Interviewer: What is the target?

Designer: It is HDE79_000835, a UPF0102 protein from Gammaproteobacteria.

Interviewer: And the site?

Designer: The edge of a beta sheet, with neighbouring helices and loops. Every structure and binding effect I describe is predicted by computation, not measured.

Interviewer: The target sequence is: MRAIGNAFEQRACAELERAGLKLLARNYNTRFGELDLVMLDGNTIVFVEVRYRKHSAHGDAAASVTASKRTKLIKAAEFWLAENPKRANSICRFDILTYDGLPENARGTWLCDAFDAN

The starting minibinder, of 91 residues, is: SEELVVLVLRRLKLRRFKEIYYIENDDGSVDILAELEDGTVAVIRARRDPDGPGFIIIQQNRRYEAEDVPPETLEKFRGAKRLPLELVLNQ

The predicted pose of the binder on its target:
Amino acid sequence: MRAIGNAFEQRACAELERAGLKLLARNYNTRFGELDLVMLDGNTIVFVEVRYRKHSAHGDAAASVTASKRTKLIKAAEFWLAENPKRANSICRFDILTYDGLPENARGTWLCDAFDAN
Amino acid sequence: SEELVVLVLRRLKLRRFKEIYYIENDDGSVDILAELEDGTVAVIRARRDPDGPGFIIIQQNRRYEAEDVPPETLEKFRGAKRLPLELVLNQ
């Protein structure tokens, strides 16, 4: 659902900006994968995965991002850092924003530092 | 408050609790230690966005086997309030 996904990425970006983060890149594509949002939180680079789930599933929100998806996100992040050498030595983290429910009433959960890059 | 604790546990999809302890912090955040029936312990710090429509911020979300919970974490929750389990039945 490209249109709904774009709406939730826009909403996530707005929520993160209200929390004080600055947008660095959106929908950054590589042959290894895509980064939904790249944000700056002070001196920390934050790679954000935005997920929408119409029907809640069992399990931790962090667990909803599979090992294969994590690998792709890490690779895309490495590529972004290589293209942005001023940031190459910055501290980085991965966050997940999950929106659950019907689109008009979706409830958001921001999971900071959701998984390790190791 | 109990309401925020229940909301956080529901959003994290945690189920089948043995015991749940929590601390209400002065900034409105909560710290939660939840013992699950499967022998794991969830240690969570979360807050509600006061300006948003029910947006929840999970600041920490750690999982341990019960025997691996750091002693300083267990000490932090000594004397913490206990959440009545009926509030999270069938969660």
């Amino acid at each position: 659902m490209r249109a709904i996904g774009n709406a939730f990425e826009q909403r996530a970006c707005a929520e993160l900006e209200r929390a004080g983060l600055k947008l660095l890149a959106r929908n950054y594509n590589t042959r290894f994968g895509e980064l939904d949002l790249v944000m700056l939180d002070g001196n920390t680079i934050v790679f954000v995965e935005v997920r929408y789930r119409k029907h809640s599933a069992h399990g931790d929100a962090a667990a909803s991002v599979t090992a294969s998806k994590r690998t792709k996100l890490i690779k895309a992040a490495e590529f972004w850092l290589a293209e942005n050498p001023k940031r190459a030595n910055s501290i980085c983290r991965f966050d997940i924003l999950t929106y659950d429910g019907l689109p008009e009433n979706a409830r958001g959960t921001w999971l900071c530092d959701a998984f390790d890059a190791n | 408050s109990e309401e925020l604790v229940v909301l956080v546990l529901r959003r994290l999809k945690l189920r089948r609790f043995k015991e749940i302890y929590y601390i209400e912090n002065d900034d409105g955040s909560v710290d939660i230690l939840a013992e699950l029936e499967d022998g794991t312990v969830a240690v969570i710090r979360a807050r509600r966005d006061p300006d948003g429509p029910g947006f929840i911020i999970i600041q920490q979300n750690r999982r341990y086997e019960a025997e691996d919970v750091p002693p300083e974490t267990l000490e932090k929750f000594r004397g913490a309030k206990r959440l009545p389990l009926e509030l999270v039945l069938n969660q």

How do they meet?

Designer: The binder's fourth strand extends the target's sheet, with I56 and I58 making backbone hydrogen bonds to target G108, W110 and C112. The binder's first helix lies beside target R107. This design is the current lead.

Interviewer: What would you expect F55R to do to binding strength?

Designer: Probably weaken it. Binder F55, in the loop before the fourth strand, rests against target L97, Y99, G108 and W110. With arginine there, the binder cannot be placed reliably. I infer that a charged side chain suits this largely hydrophobic patch poorly.

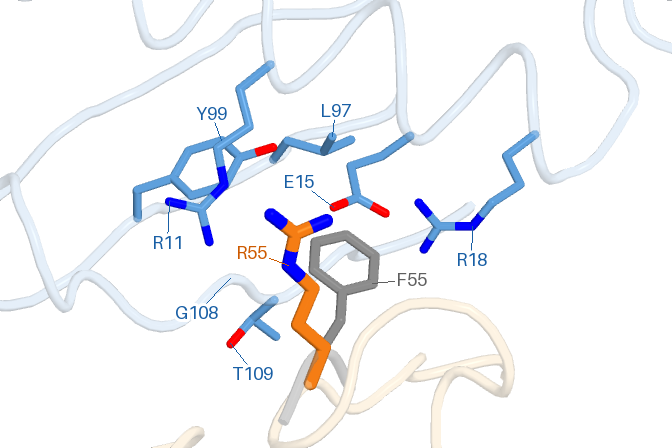
F55R laid onto the earlier pose near target L97, Y99 and G108, with the old side chain gray, the new one orange and target residues blue. Dashes in these pictures mark polar contacts in a single prediction; some don't hold up in repeat predictions, and the text doesn't count them.

Interviewer: How does I56W affect the thermodynamic favourability of binding?

Designer: It is predicted to go down. Binder I56 pairs through its backbone with target G108 and W110, while the mutant has no dependable binding arrangement. Isoleucine branches close to the backbone, which favors a strand, and bulky tryptophan may support that geometry less well.

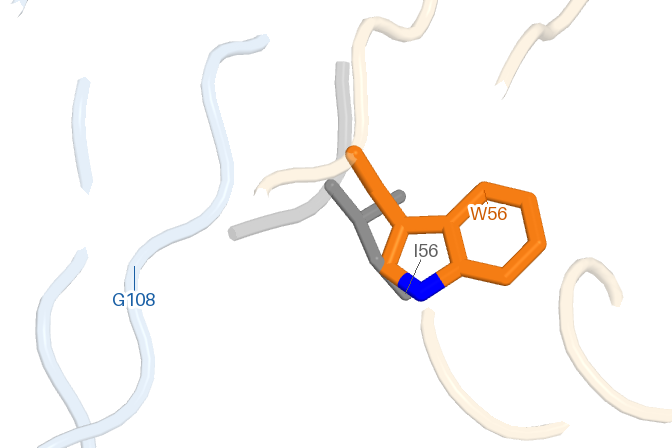
I56W beside target G108.

Interviewer: How does G52N alter recognition of the target?

Designer: Predicted recognition improves. Glycine in this binder loop makes no lasting contact, whereas asparagine hydrogen-bonds to E15 on a target helix. That added bond plausibly explains the gain, and this mutant becomes the current lead.

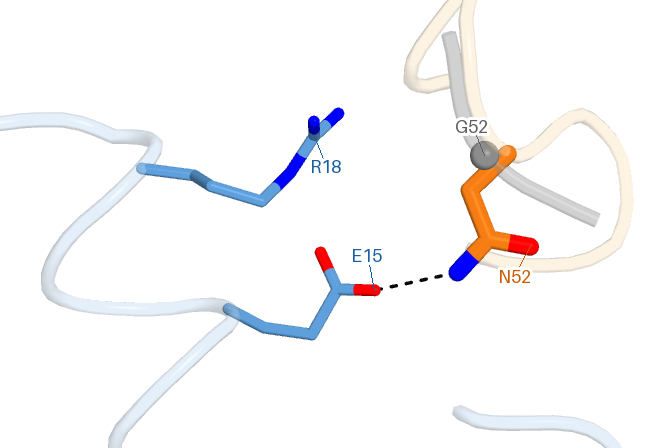
G52N with target E15 and R18.

Interviewer: Assume D49N is introduced. Is binding predicted to drop?

Designer: Yes, it is predicted to drop. In the current lead, binder loop residue D49 sits near the like charge of target E15 but forms a salt bridge with target R18. Asparagine gives up both for a hydrogen bond to E15, apparently a poor trade in this setting.

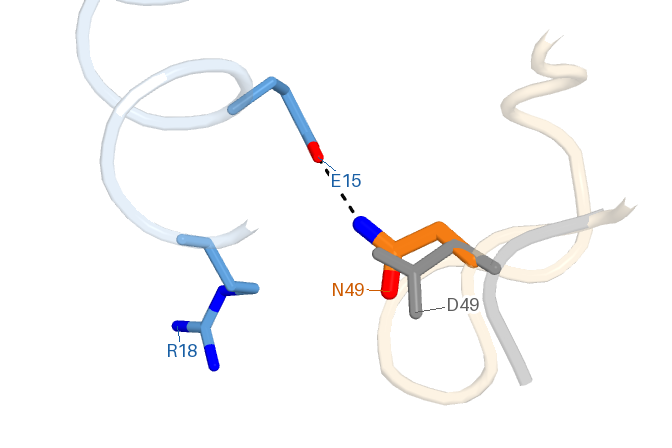
D49N with target E15 and R18.

Interviewer: Is the I58V mutant a better binder than the current lead?

Designer: No, they are predicted to be on par. Valine keeps the backbone bonds to target W110 and C112 and the contact with target L111, while binder K13 gains contact with target A61. A smaller branched side chain seems adequate, but the current lead keeps I58.

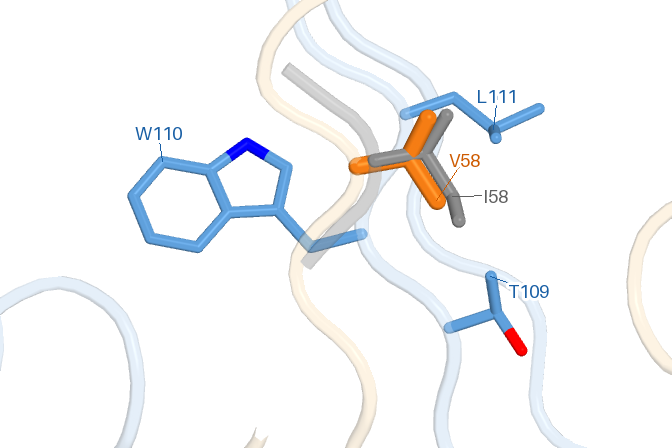
I58V with target T109, W110 and L111.

Interviewer: Does I56N sacrifice binding strength?

Designer: Yes, a great deal is predicted to be lost. Where isoleucine pairs with target G108 and W110, asparagine leaves the complex uncertain. Asparagine is a poor strand former, so it may undermine the backbone pairing.

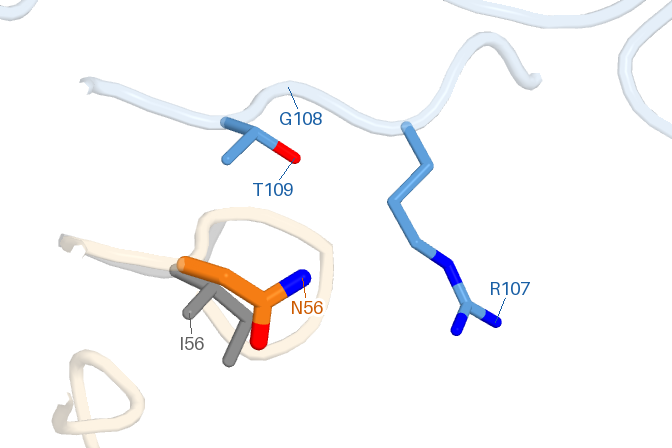
I56N with target R107, G108 and T109.

Interviewer: What would you expect from I56E/I58S?

Designer: Probably much weaker binding. These isoleucines provide the strand pairing, and I58 also leans on target L111. With both polar, no trustworthy placement emerges. The strand may be destabilised, though I cannot divide the blame between the edits.

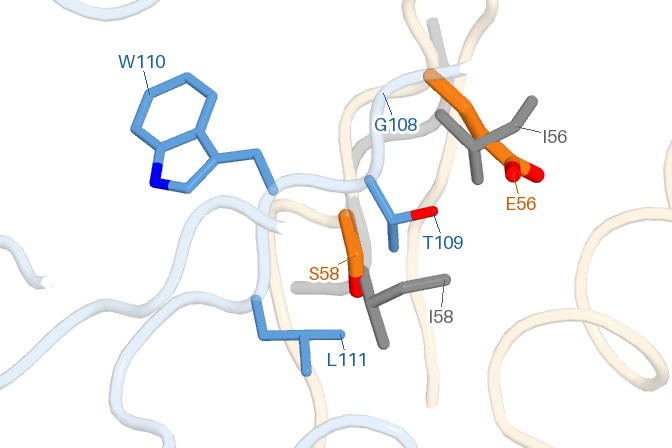
I56E/I58S with target G108, T109, W110 and L111.

Interviewer: What happens to the favourability of binding with F55N/I58F?

Designer: It falls steeply in the prediction. In the current lead, F55 touches target E15, L97, G108 and W110, and I58 touches target L111. The mutant's position is unresolved. Losing the ring at 55, adding bulk at 58, or both could be responsible.

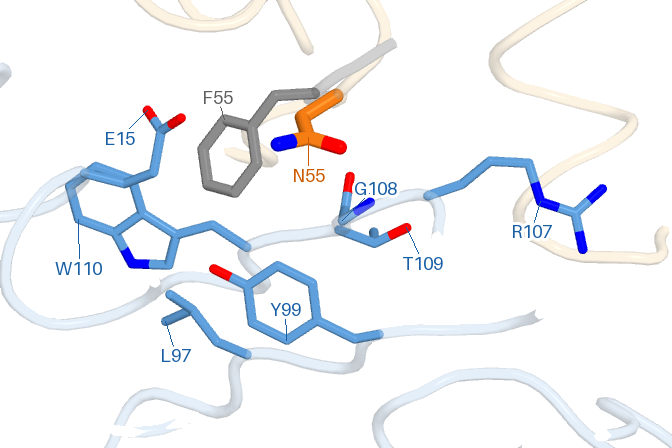
F55N laid onto the earlier pose near target L97, Y99 and W110.

Interviewer: How does D49A/G54N change recognition?

Designer: Modelled recognition improves, and both edits join the current lead. Binder G54 only brushes target R107 and G108, but N54 makes a backbone hydrogen bond with G108, possibly extending the strand pairing. Alanine at 49 gives up the salt bridge to target R18 and removes a negative charge near target E15. Neither edit can be credited alone.

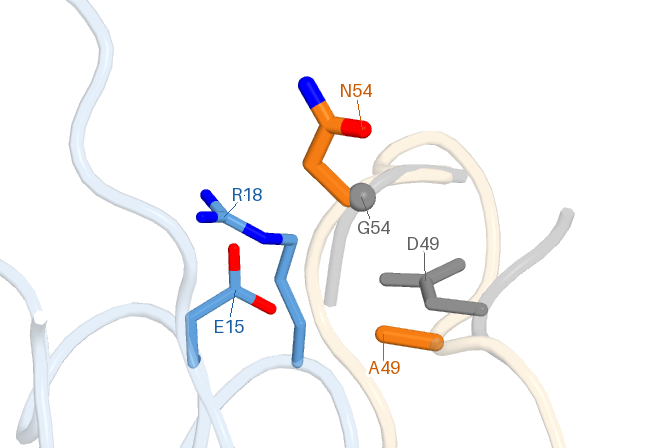
D49A/G54N with target E15 and R18.

Interviewer: Suppose F55N/Q59R is introduced. Does predicted binding drop?

Designer: Yes, it is expected to drop. Of the target residues that F55 touches, N55 keeps only G108, hydrogen-bonding to its backbone. Binder N52 and N54 lose their hydrogen bonds to the target, although I56 gains contact with target T109. Binder R59 touches target C112 more fully than glutamine does, but approaches the like charge of target R93. Either edit could contribute.

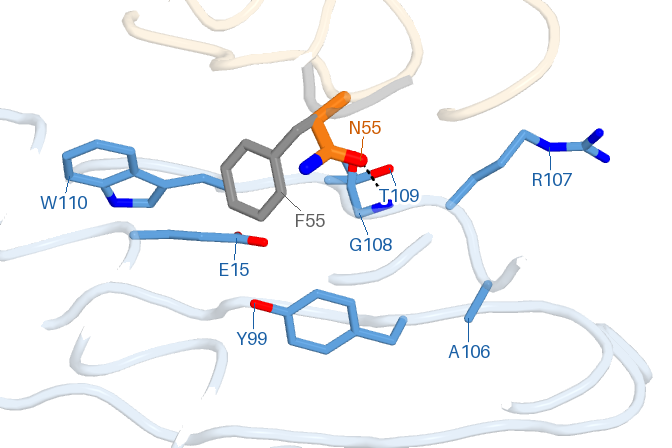
F55N with target E15, Y99, G108 and W110.

Interviewer: Does the K13G mutant bind better than the current lead?

Designer: Yes, it is predicted to, and it becomes the current lead. Binder K13, just after the first helix, hydrogen-bonds to the backbone of target A57 and H58 and lies against H58, G59 and D60. Glycine only grazes target G59 and D60. The contacts do not explain the gain, though glycine's flexibility might help the loops fit together.

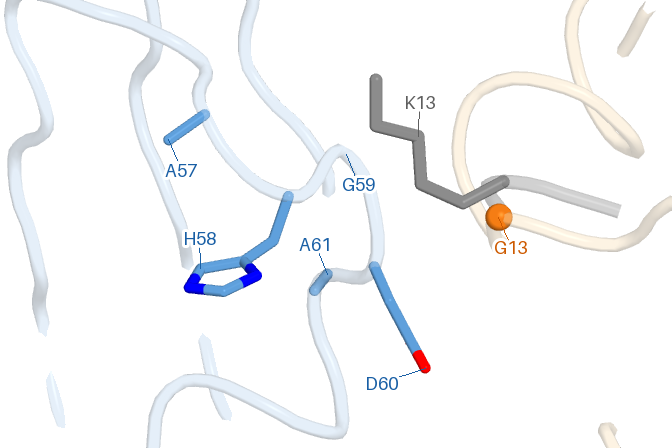
K13G with target A57, H58, G59, D60 and A61.

Interviewer: Does L12H/F55R cost binding strength?

Designer: Yes, the predicted loss is large. Binder L12 scarcely reaches target D60, while F55 covers the hydrophobic patch, and the mutant has no convincing fit to the target. F55R is unfavourable by itself in the starting design, so I suspect it here, but L12H may add to the cost.

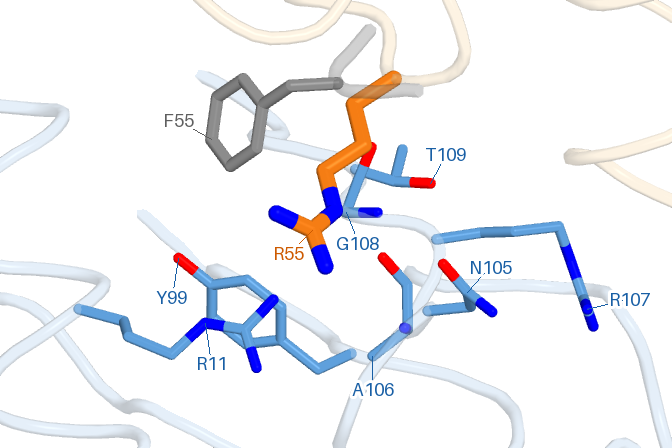
F55R laid onto the earlier pose near target Y99, R107 and G108.

Interviewer: What would you expect N61S to do to binding, if anything?

Designer: Probably nothing. Binder N61, on the fourth strand, rests on target L111, which the shorter serine hardly reaches. That contact seems to matter little, and the current lead keeps N61.

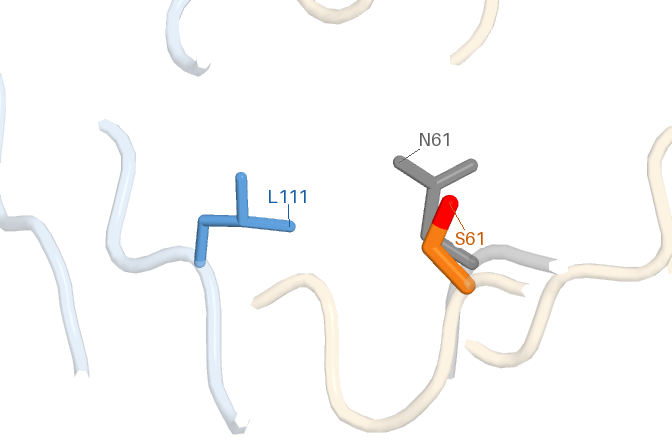
N61S beside target L111.

Interviewer: How is the favourability of binding affected by F55W?

Designer: It is computed to go down sharply. Tryptophan touches the same target residues as phenylalanine, namely E15, L97, Y99, G108 and W110, so the contacts alone give no reason. Perhaps the larger ring fits there only with strain.

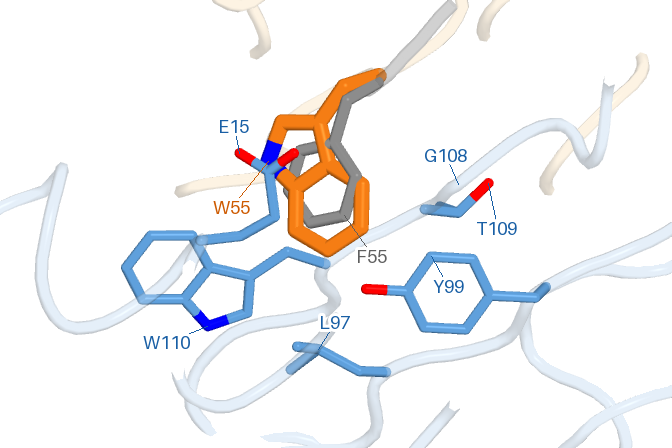
F55W with target E15, L97, Y99 and W110.

Interviewer: What does N52R/F55L do to recognition?

Designer: Predicted recognition worsens. Binder R52 replaces the hydrogen bond to target E15 with a salt bridge, but also presses against positively charged target R18. Binder L55 touches target E15, G108 and T109, losing L97, Y99 and W110. Charge repulsion and poorer hydrophobic coverage are both plausible causes.

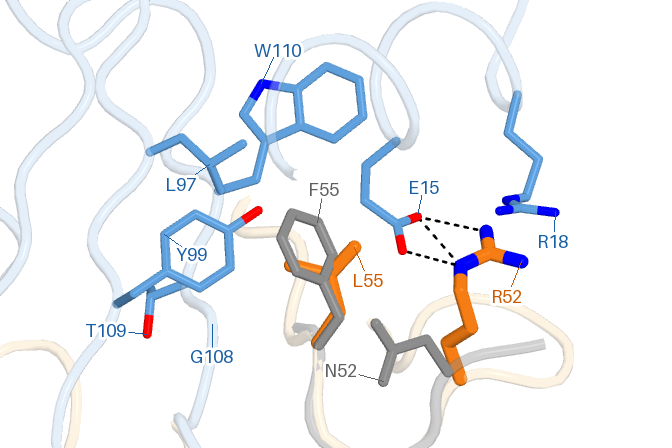
N52R/F55L with target E15, R18, L97, Y99 and W110.

Interviewer: Assume F55Y is introduced. Is binding expected to fall?

Designer: Yes, it is predicted to fall a long way. Tyrosine gains a hydrogen bond to target Y99 but loses phenylalanine's contact with target L97. Its extra hydroxyl may shift the ring, or be costly to remove from water. A new hydrogen bond need not repay those costs.

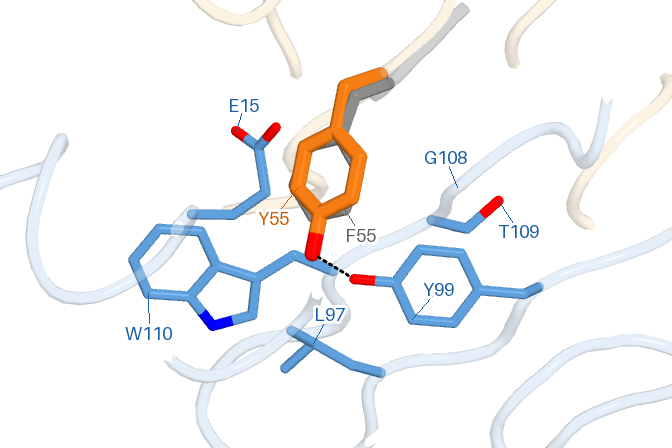
F55Y with target L97, Y99 and W110.

Interviewer: Is the I56H mutant a better binder than the current lead?

Designer: No, it is predicted to be poorer. Histidine retains the backbone bonds to target G108 and W110, and binder I58 even gains contact with target T109, so the contacts leave the loss unexplained. A weaker preference for strand geometry would fit this and the other edits at 56.

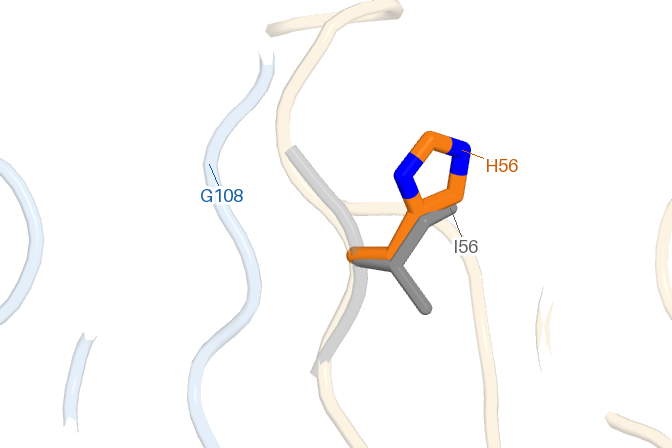
I56H beside target G108.

Interviewer: Does R11N sacrifice binding strength?

Designer: Yes, predicted strength declines. Binder R11, on the first helix, lies against target R107 despite their like charges, and hydrogen-bonds to target T109 and the G108 backbone. Asparagine hydrogen-bonds to target R107 and T109, and both it and binder I58 settle against T109, but the G108 bond disappears. Arginine's reach may be worth more than its charge costs.

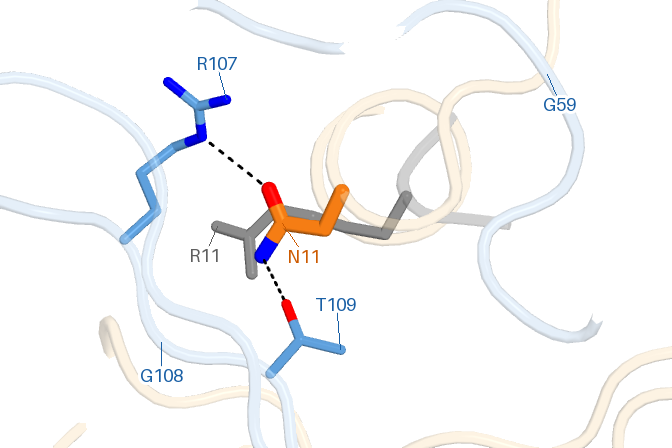
Binder R11N with target R107, G108 and T109.

Interviewer: What would you expect L7D/N54D to do to binding?

Designer: Probably strengthen it, and on that prediction both edits are kept. Binder L7, on the first helix, has no persistent target contact, whereas D7 forms a salt bridge with target R107. Binder D54 loses asparagine's backbone bond to target G108 and only skims it and R107. Elsewhere, binder R11 and I58 gain packing against target T109, and binder G13 gains a backbone bond to target G59. Negative charge near R107 plausibly helps, but the edits' effects cannot be separated.

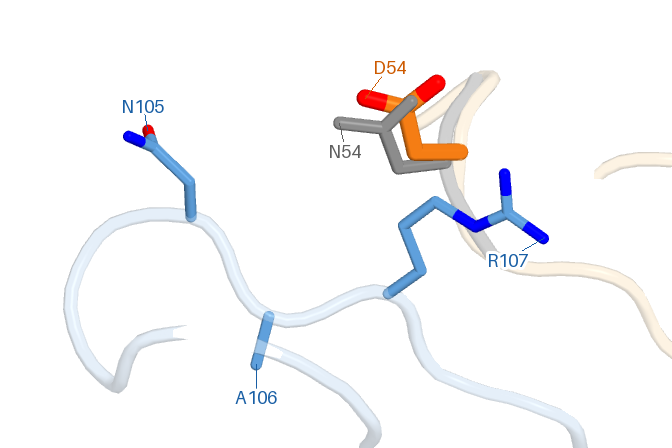
N54D with target N105, A106 and R107.

Interviewer: Which design ranks highest overall?

Designer: The one carrying L7D/K13G/D49A/G52N/G54D relative to the start. It is predicted to bind far better than the starting design, and its interface is modelled with confidence.

Its sequence is: SEELVVDVLRRLGLRRFKEIYYIENDDGSVDILAELEDGTVAVIRARRAPDNPDFIIIQQNRRYEAEDVPPETLEKFRGAKRLPLELVLNQ

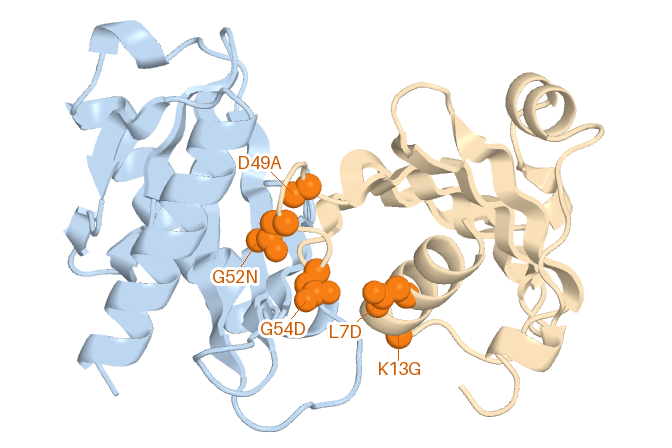
The whole final complex, with the target pale blue, the binder pale orange and side chains that differ from the start as orange spheres.

Interviewer: What does this target want from a binder?

Designer: The predictions favor a strand that pairs with target G108, W110 and C112, with isoleucine at binder position 56 and isoleucine or valine at 58. Just before it, they favor phenylalanine at 55, covering target L97, Y99 and W110.

Around that core, they favor a long arginine at binder position 11 reaching target G108, glycine at 13 beside target G59, and asparagine at 52 hydrogen-bonding to target E15. Aspartates at binder positions 7 and 54 and alanine at 49 have support only as parts of paired edits. Position 61 accepts asparagine or serine.

They argue against polar or bulky replacements at binder position 56 and against disturbing F55, where even tyrosine and tryptophan carry large predicted costs.